# A minibinder on the helices and loop of a TetR family regulator

The surface this binder covers, on a putative TetR family transcriptional regulator from Microscilla, is made of several helices and a loop, with hydrophobic and charged side chains intermingled. The 94-residue starting design lays its first helix across the helical part and its second alongside the loop.

Target sequence: MKPKDEAKDKAIKQATLDLVFEKGMAGVKMSEVAKKASIGTGSLYTYYKDKEALIETLYQDIEKQGTEILFKSISPDLPYPIKVKKVCFNYMTYLIKHQKEVVFKEQYQRSPFCYHTEEALSMDEKAARLIALINEGKNQHYLKQIPDLEMMLALDGIIKSIIHHYQMARQPVTQSIKERIFSICWDSLKA

Starting design: SRYQGDKGYQYLKYRLKQIVSPVFSADDDDDDDEDDKKEKPRLVRTLLRIAMEGEADDAGMDAALAEYLKEHGSSKNPKKVERVFRKAREFFAQ

In silico complex, binder last:
Amino acid sequence: MKPKDEAKDKAIKQATLDLVFEKGMAGVKMSEVAKKASIGTGSLYTYYKDKEALIETLYQDIEKQGTEILFKSISPDLPYPIKVKKVCFNYMTYLIKHQKEVVFKEQYQRSPFCYHTEEALSMDEKAARLIALINEGKNQHYLKQIPDLEMMLALDGIIKSIIHHYQMARQPVTQSIKERIFSICWDSLKA
Amino acid sequence: SRYQGDKGYQYLKYRLKQIVSPVFSADDDDDDDEDDKKEKPRLVRTLLRIAMEGEADDAGMDAALAEYLKEHGSSKNPKKVERVFRKAREFFAQ
């Protein structure tokens, strides 16, 4: 039994990502995905049995990529504030370079797909590593003693809000801007 | 939902897995490992839906437990399911 054609599978996933960005996840139809991927609708169903399977597989790929980007070049030996800075900078880079994936994840979280699929449980490495990083900082007295979720939400909100501003204004996010964003984030978290 | 957004969803999913998995590892030998493989993700999905839909209060948890046992509990160990729901209720109350 031959596995899926990787080039066609990539085209299907890219077409889906583009359509979700253009018209929202709820409005995407399998026939439109096939058309945009330049394949027959019947051929699409040999890759994915339904829209739910396609959405879930794409979500898993996006989460895997995002996790790899978020934790790139982070050594356990780094001083703690430097680890946090690298994670924050990696996240800013992700938001700038992977906007379609960000929109996809946000729509996924607001949809029934996020709790109706068999694969809902597979992508928790990011949460575990973020929580471990936070607890390291709390245990070493670098960080305030506030709930982990609130710290994660605060960082996410600060970074996303400011990055979104510059993207809407069509202004580049310079190194100076990234440094200011991190300074705001660090001052909100430090003990 | 108090768990809205990517970070809330990821945190919730992680914590629910930490609640469910130990209950199935720490207690009685099961008659069938395949039943546990299906039960754990089903419990996480159920609790995730309850939390994401804002139904994690006592009444919502009571209703969901009753519905779950009606649909899935006739051939399973309802003790493990009840323990999971109790731990999840404690988590949601934080």

All structures here are models, and calculation, not experiment, decides whether a change strengthens binding, weakens it or leaves it alone. Substituted residues always belong to the binder, and the partners they touch belong to the target.

## The first helix and the loop before it

Step 1 puts phenylalanine in place of Tyr3, which rests on the target's Leu149, and serine in place of Gln10, which hydrogen-bonds to Tyr59 and Glu63 and leans on Lys126. The pair outperforms the starting design in silico and becomes the current lead. Phe3 keeps Leu149, while Ser10 only grazes its neighbors. The binder's Lys7 now reaches Leu130, and its Met52 reaches Cys114. A smaller residue at position 10 may let the helix settle, though neither substitution is tested alone.

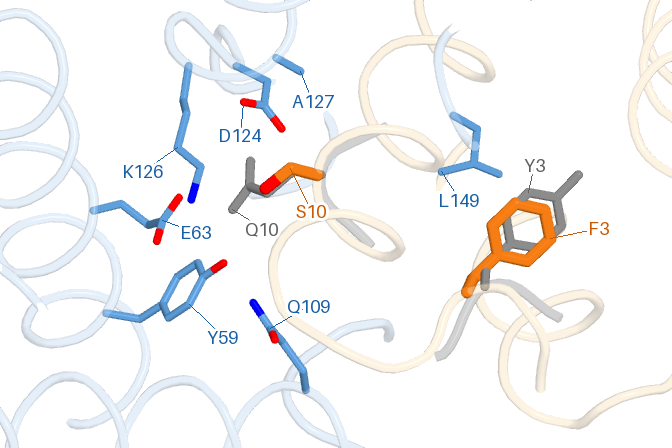
Serine for Gln10 and phenylalanine for Tyr3 near Tyr59, Glu63, Lys126 and Leu149, with old side chains gray, new ones orange and target residues blue. In every panel, a dashed line is a polar contact in that particular model; the discussion ignores those that don't recur across predictions.

Step 2 tries phenylalanine in place of Leu12, a first-helix residue with no lasting target contact. The calculation strongly disfavors it. No reliable complex emerges, and the contacts offer no explanation; perhaps the ring disturbs the binder's own packing.

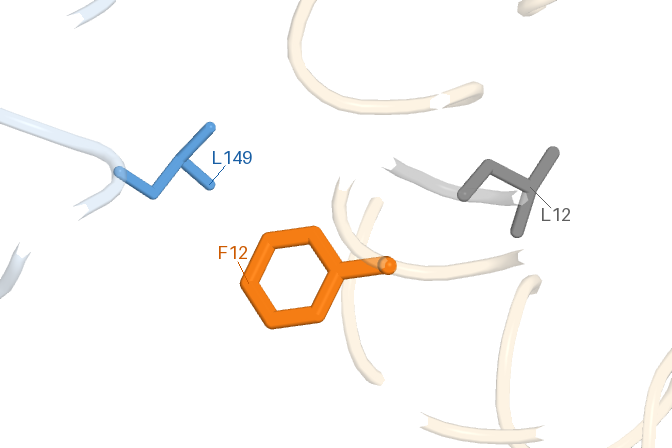
Phenylalanine for Leu12, shown with the target's Leu149.

In step 3, histidine goes in place of Lys13, which brushes Ser122 and Asp124, and glutamate in place of Lys17, which lies against Leu121 and hydrogen-bonds to the backbone of Ala120 and Ser122. This variant underperforms badly in silico. Its placement is uncertain, but trading positive charge for negative beside an acidic loop is a plausible cause.

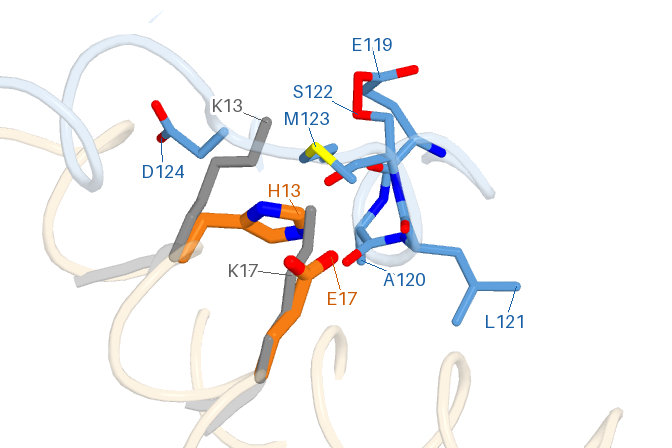
Histidine for Lys13 and glutamate for Lys17, laid onto the earlier design's pose beside target residues Glu119 to Asp124.

## The second helix and the target's loop

Step 4 sets valine in place of Arg49, which lies on the target's Tyr115, and leucine in place of Met52, which touches Cys114 and Tyr115. The result is disfavored by the calculation. Both new residues still meet Tyr115, but position 52 loses Cys114, and the binder's Tyr9 loses Tyr59. Shorter, branched side chains may follow this surface less well.

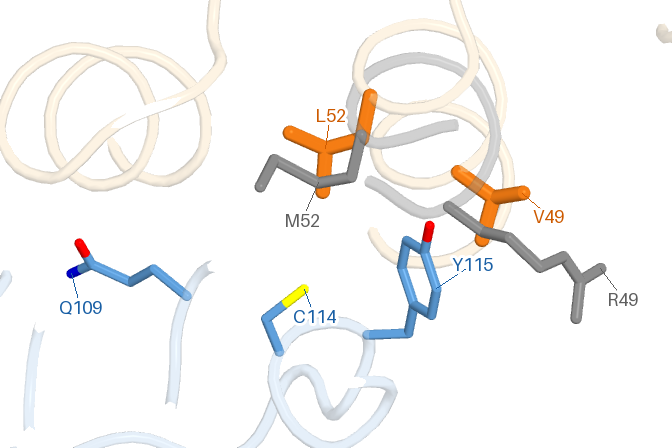
Valine for Arg49 and leucine for Met52 near the target's Cys114 and Tyr115.

Step 5 brings isoleucine in place of Pro41, which touches Leu121; glutamine in place of Glu53, which lies against Tyr115 and hydrogen-bonds to it; and arginine in place of Lys70, a third-helix residue with no persistent partner. The calculation favors the combination, making it the current lead. Ile41 covers Ala120 as well as Leu121, Gln53 retains the hydrogen bond, and Arg70 remains without a partner. The binder's Arg45 now bonds to the backbone of Thr117. Better hydrophobic cover or less negative charge near the acidic loop could be responsible.

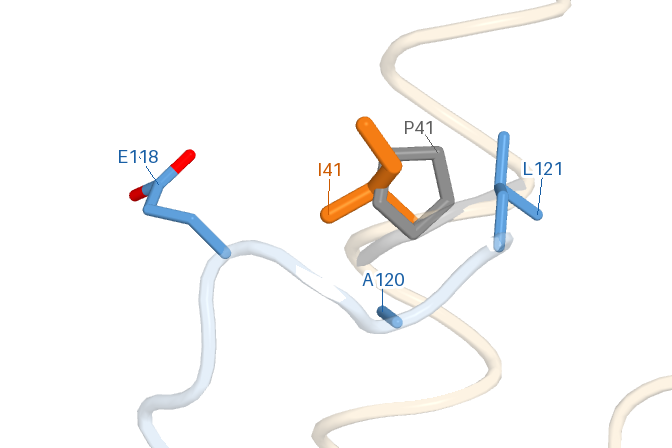
Isoleucine for Pro41 beside the target's Glu118, Ala120 and Leu121.

For step 6, proline stands in place of Ser10, by now hydrogen-bonded to Lys126, and lysine in place of Arg45, which bonds to the backbone of His116 and Thr117 and pairs with Glu118. The variant underperforms the current lead in silico. Pro10 and Lys45 merely rest on Lys126 and His116, respectively, and the binder's Lys13 loses a salt bridge to Asp124. The missing polar contacts may matter, as may the strain of a proline within a helix.

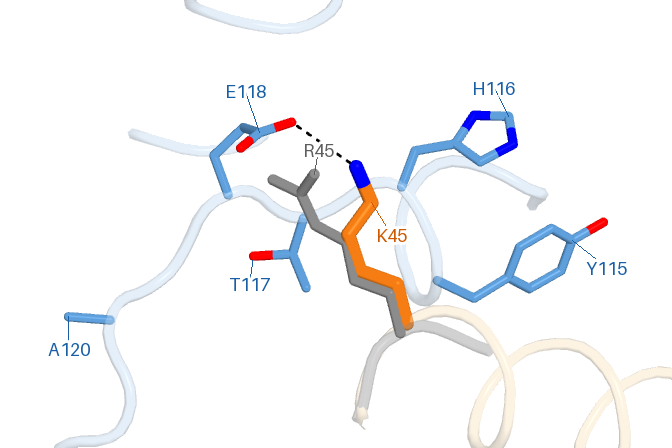
Lysine for Arg45 along target residues Tyr115 to Glu118.

## The face around Met152 and its neighbors

Step 7 places phenylalanine in place of Lys7, a first-helix residue that lies across the target's Leu130 and Met152, hydrogen-bonds to Tyr91 and forms a salt bridge with Asp156. It outperforms the current lead in silico and takes over. The ring packs against Tyr91, Leu130, Met152 and Asp156 and extends to the target's Leu70 and Leu155. The backbone of binder residues 6 and 7 now bonds to Asp156, and that of Gly5 to Gln109. Filling this largely hydrophobic pocket seems worth more than the salt bridge.

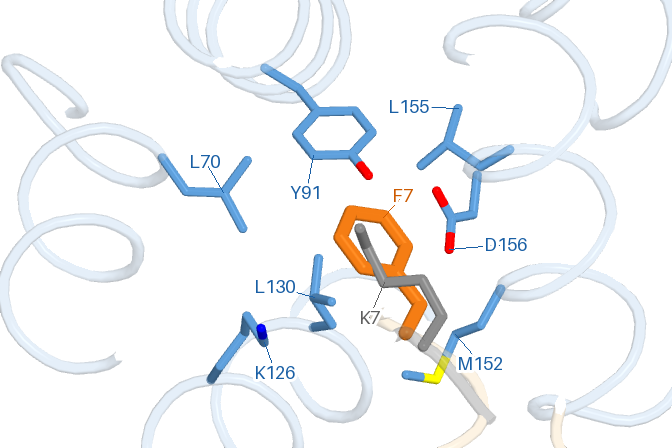
Phenylalanine for Lys7 among the target's Leu70, Tyr91, Leu130, Met152, Leu155 and Asp156.

Step 8 returns to the second helix, with methionine in place of Arg45, which engages His116, Thr117 and Glu118, and valine in place of Ile50, which has no regular partner. The calculation finds little difference, so the current lead stays. Met45 lies on Tyr115 and His116, and Val50 remains clear of the target. Nonpolar packing may compensate for the arginine's lost bonds.

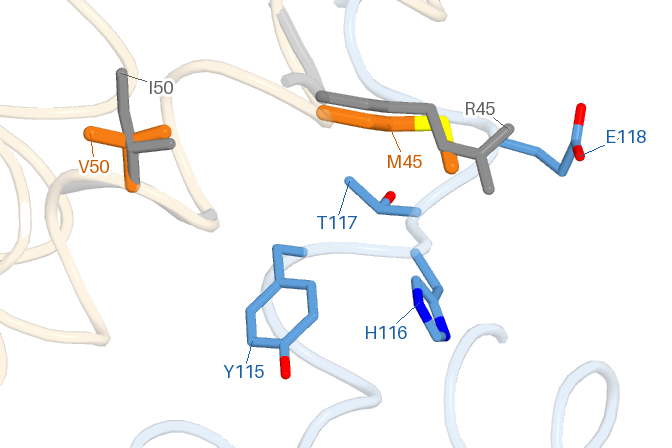
Methionine for Arg45 and valine for Ile50, with target residues Tyr115 to Glu118.

Step 9 combines lysine in place of Phe7, the pocket's occupant, with phenylalanine in place of Leu48, which touches Tyr115. The calculation heavily disfavors this pair. Lys7 regains its salt bridge to Asp156, but sits near the like-charged Lys126 and misses Leu70 and Leu155. The backbone bonds from the binder's Gly5 and Asp6 vanish, while Phe48 adds Cys114. Undoing step 7 probably explains part of the drop, and the bulk of Phe48 may contribute.

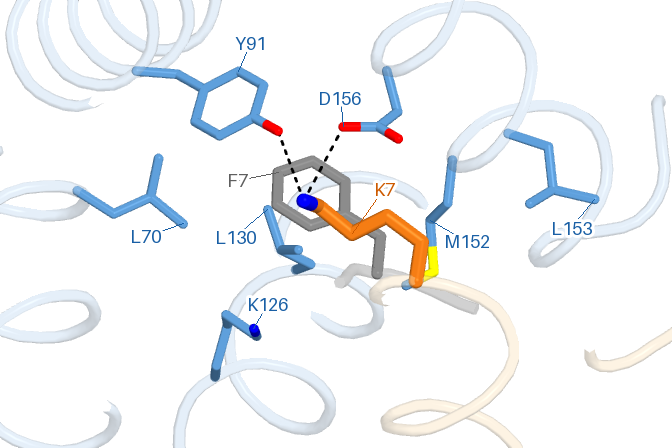
Lysine for Phe7 amid the target's Tyr91, Lys126, Leu130, Met152 and Asp156.

Step 10 has asparagine in place of Asp6, which pairs with Lys105 and Lys126 near the like-charged Glu63; leucine in place of Phe7 in the pocket; and tryptophan in place of Tyr14, which spans Met123, Asp124, Ala127, Ala128 and Ile131. Together they underperform in silico. Asn6 makes hydrogen bonds where there were salt bridges, Leu7 falls short of Leu70, Tyr91 and Leu155, and Trp14 lets go of Met123 and Asp124. Any of these losses could account for the result.

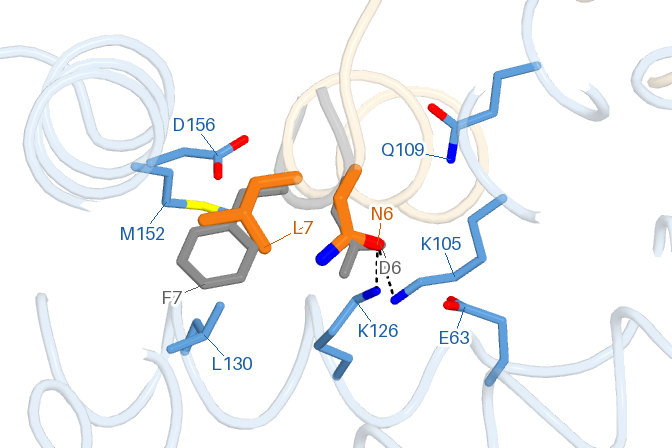
Asparagine for Asp6 and leucine for Phe7 near the target's Lys105, Lys126, Leu130, Met152 and Asp156.

In step 11, glutamine comes in place of the pocket residue Phe7, glutamate in place of Tyr9, and glycine in place of Lys40. Tyr9 lies against Tyr59, Tyr108, Gln109 and Cys114, bonding to the cysteine's backbone, while Lys40 touches Leu121. The design underperforms by a wide margin in silico, and the model cannot place it with confidence. Removing both aromatic side chains likely costs too much packing, and glycine may loosen the second helix.

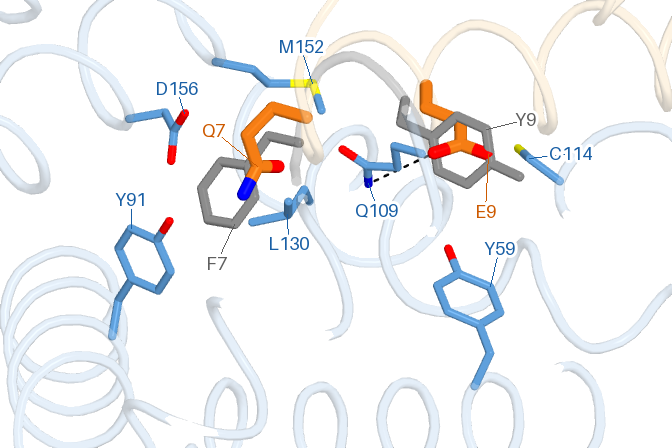
Glutamine for Phe7 and glutamate for Tyr9, with the target's Tyr59, Tyr91, Cys114, Leu130 and Met152.

## The binder's amino-terminal end and its surroundings

Step 12 uses leucine in place of Phe3, which rests on Leu149; phenylalanine in place of Tyr11, which covers Ile131, Leu149 and Met152; and asparagine in place of Gln53, which bonds to Tyr115. The calculation disfavors the set. Phe11 keeps the old partners and adds Asp148, whereas Leu3 and Asn53 lose touch with the target. Their shorter reach is the likeliest cause.

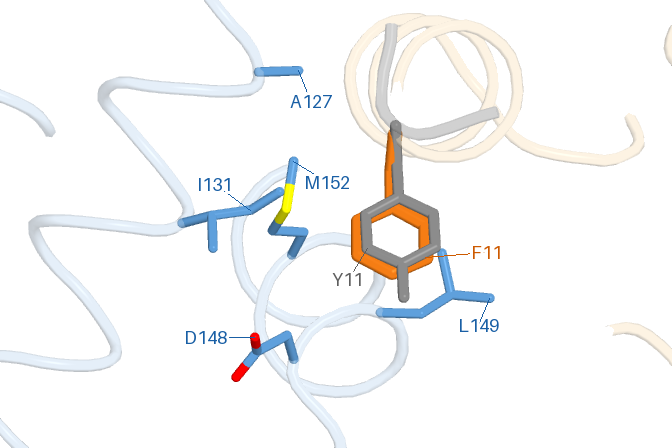
Phenylalanine for Tyr11 beside the target's Ile131, Asp148, Leu149 and Met152.

Step 13 is a single substitution, glutamate in place of Phe7, whose ring sits among Leu70, Tyr91, Leu130, Met152, Leu155 and Asp156. It is sharply disfavored by the calculation. Glu7 touches only Met152 and Asp156, and the binder's Asp6 loses its backbone bond to Asp156. An underfilled pocket and repulsion from that aspartate probably act together.

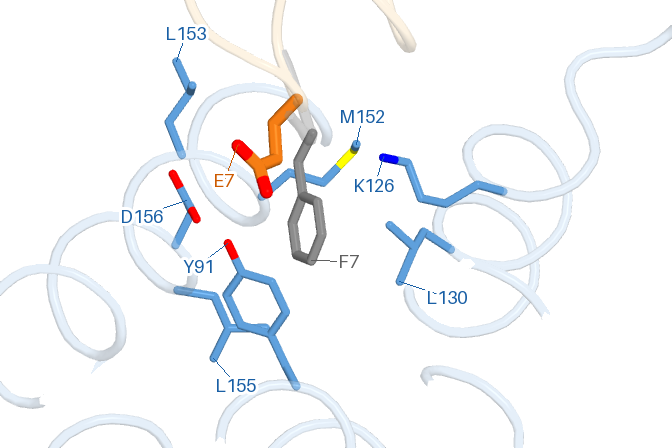
Glutamate for Phe7 among the target's Tyr91, Leu130, Met152, Leu155 and Asp156.

Step 14 takes asparagine in place of Asp6, the partner of Lys105 and Lys126; glutamate in place of Lys40, which touches Leu121; and tryptophan in place of Arg45, which engages His116, Thr117 and Glu118. In silico, the variant greatly underperforms. Asn6 hydrogen-bonds to both lysines, Glu40 leaves the target, and Trp45 spreads over Cys114, Tyr115, His116 and Leu121. Meanwhile, the binder's Tyr9 loses Tyr108 and its bond to Cys114. The indole may crowd the loop, and the shift toward negative charge may suit it poorly.

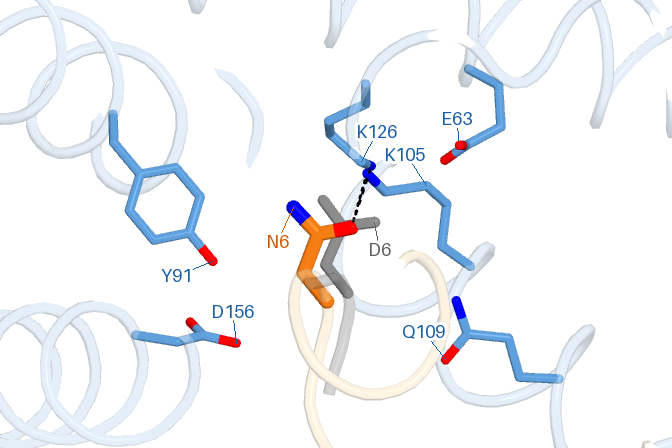
Asparagine for Asp6 near the target's Glu63, Lys105, Lys126 and Asp156.

Step 15 tests only leucine in place of Asp6, with its salt bridges to Lys105 and Lys126 and its backbone bond to Asp156. The variant runs about level in silico, and the current lead is kept. Leu6 nestles against Tyr91 and Lys105, and its backbone bonds to Lys126 and Asp156, although the binder's Phe7 slips off Leu70 and Leu155. New packing and relief from repulsion by Glu63 may offset the losses.

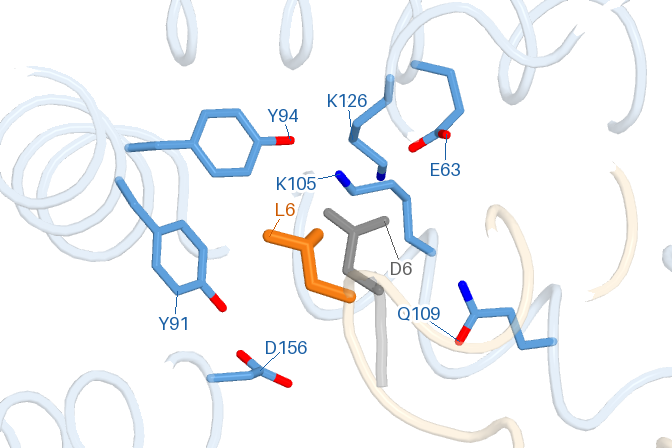
Leucine for Asp6 among the target's Glu63, Tyr91, Lys105, Lys126 and Asp156.

Step 16 pairs asparagine in place of Phe7, in the pocket, with histidine in place of Tyr9, on the patch from Tyr59 to Cys114. The calculation disfavors it severely. Asn7 engages only Asp156 and His9 only Gln109, while the binder's Met52 and Gln53 lose Cys114 and Tyr115. Smaller, more polar residues apparently cannot stand in for the original rings.

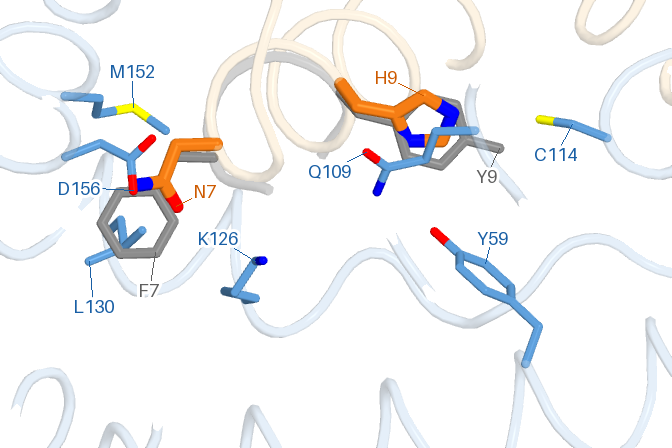
Asparagine for Phe7 and histidine for Tyr9, with the target's Tyr59, Gln109, Cys114, Met152 and Asp156.

Step 17 introduces aspartate in place of Phe7, the residue packed between Leu130, Met152 and their neighbors. It underperforms drastically in silico. Asp7 meets just Met152 and the like-charged Asp156, and the backbone bonds from the binder's Gly5 and Asp6 disappear. As with glutamate, lost packing and charge repulsion are the probable reasons.

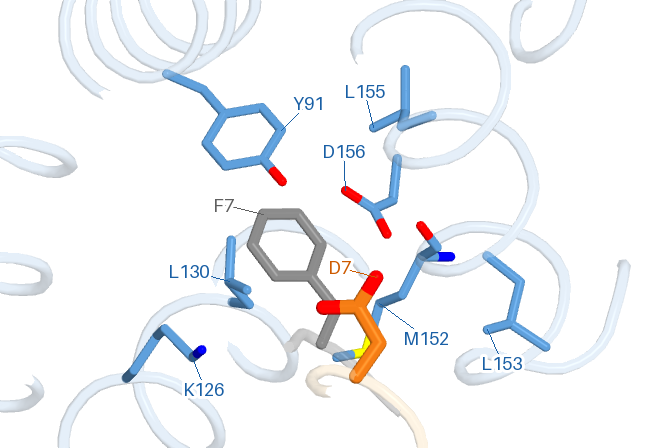
Aspartate for Phe7 near the target's Tyr91, Leu130, Met152 and Asp156.

## The interface as a whole

The best design is the one from step 7, which far outperforms the start in silico and has a confidently modelled interface. It carries forward Phe3, Ser10, Ile41, Gln53, Arg70 and Phe7.

Final design: SRFQGDFGYSYLKYRLKQIVSPVFSADDDDDDDEDDKKEKIRLVRTLLRIAMQGEADDAGMDAALAEYLREHGSSKNPKKVERVFRKAREFFAQ

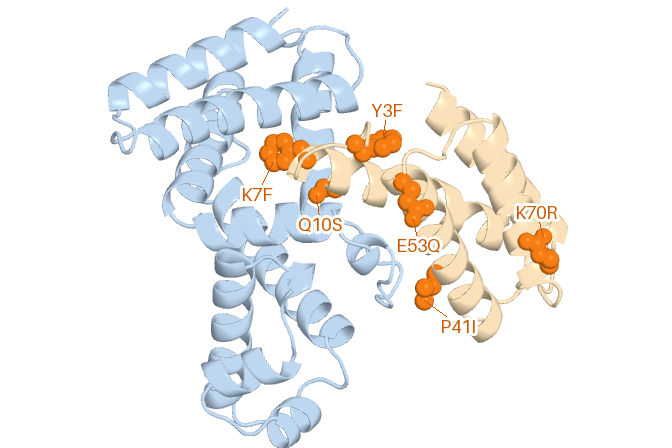
The whole final complex, with the target pale blue, the binder pale orange and side chains that differ from the start as orange spheres.

The predictions most clearly favor phenylalanine at binder position 7, filling the pocket around the target's Tyr91, Leu130 and Met152 while the backbone satisfies Asp156. Evidence from combined substitutions also favors an aromatic residue at 3 against Leu149, tyrosines at 9, 11 and 14, and serine at 10. Along the target's loop, the favored designs have lysines at 13, 17 and 40, isoleucine at 41, and Leu48, Arg49, Met52 and Gln53 around the target's Cys114 and Tyr115.

Position 6 accepts aspartate or leucine, and position 45 appears to accept arginine or methionine, so neither seems to require a salt bridge. The predictions argue against charged or small polar residues at 7, especially acids, and against phenylalanine at 12. Less certainly, they discourage proline at 10, shortened side chains at the edges of the interface, and added negative charge facing the target's acidic loop.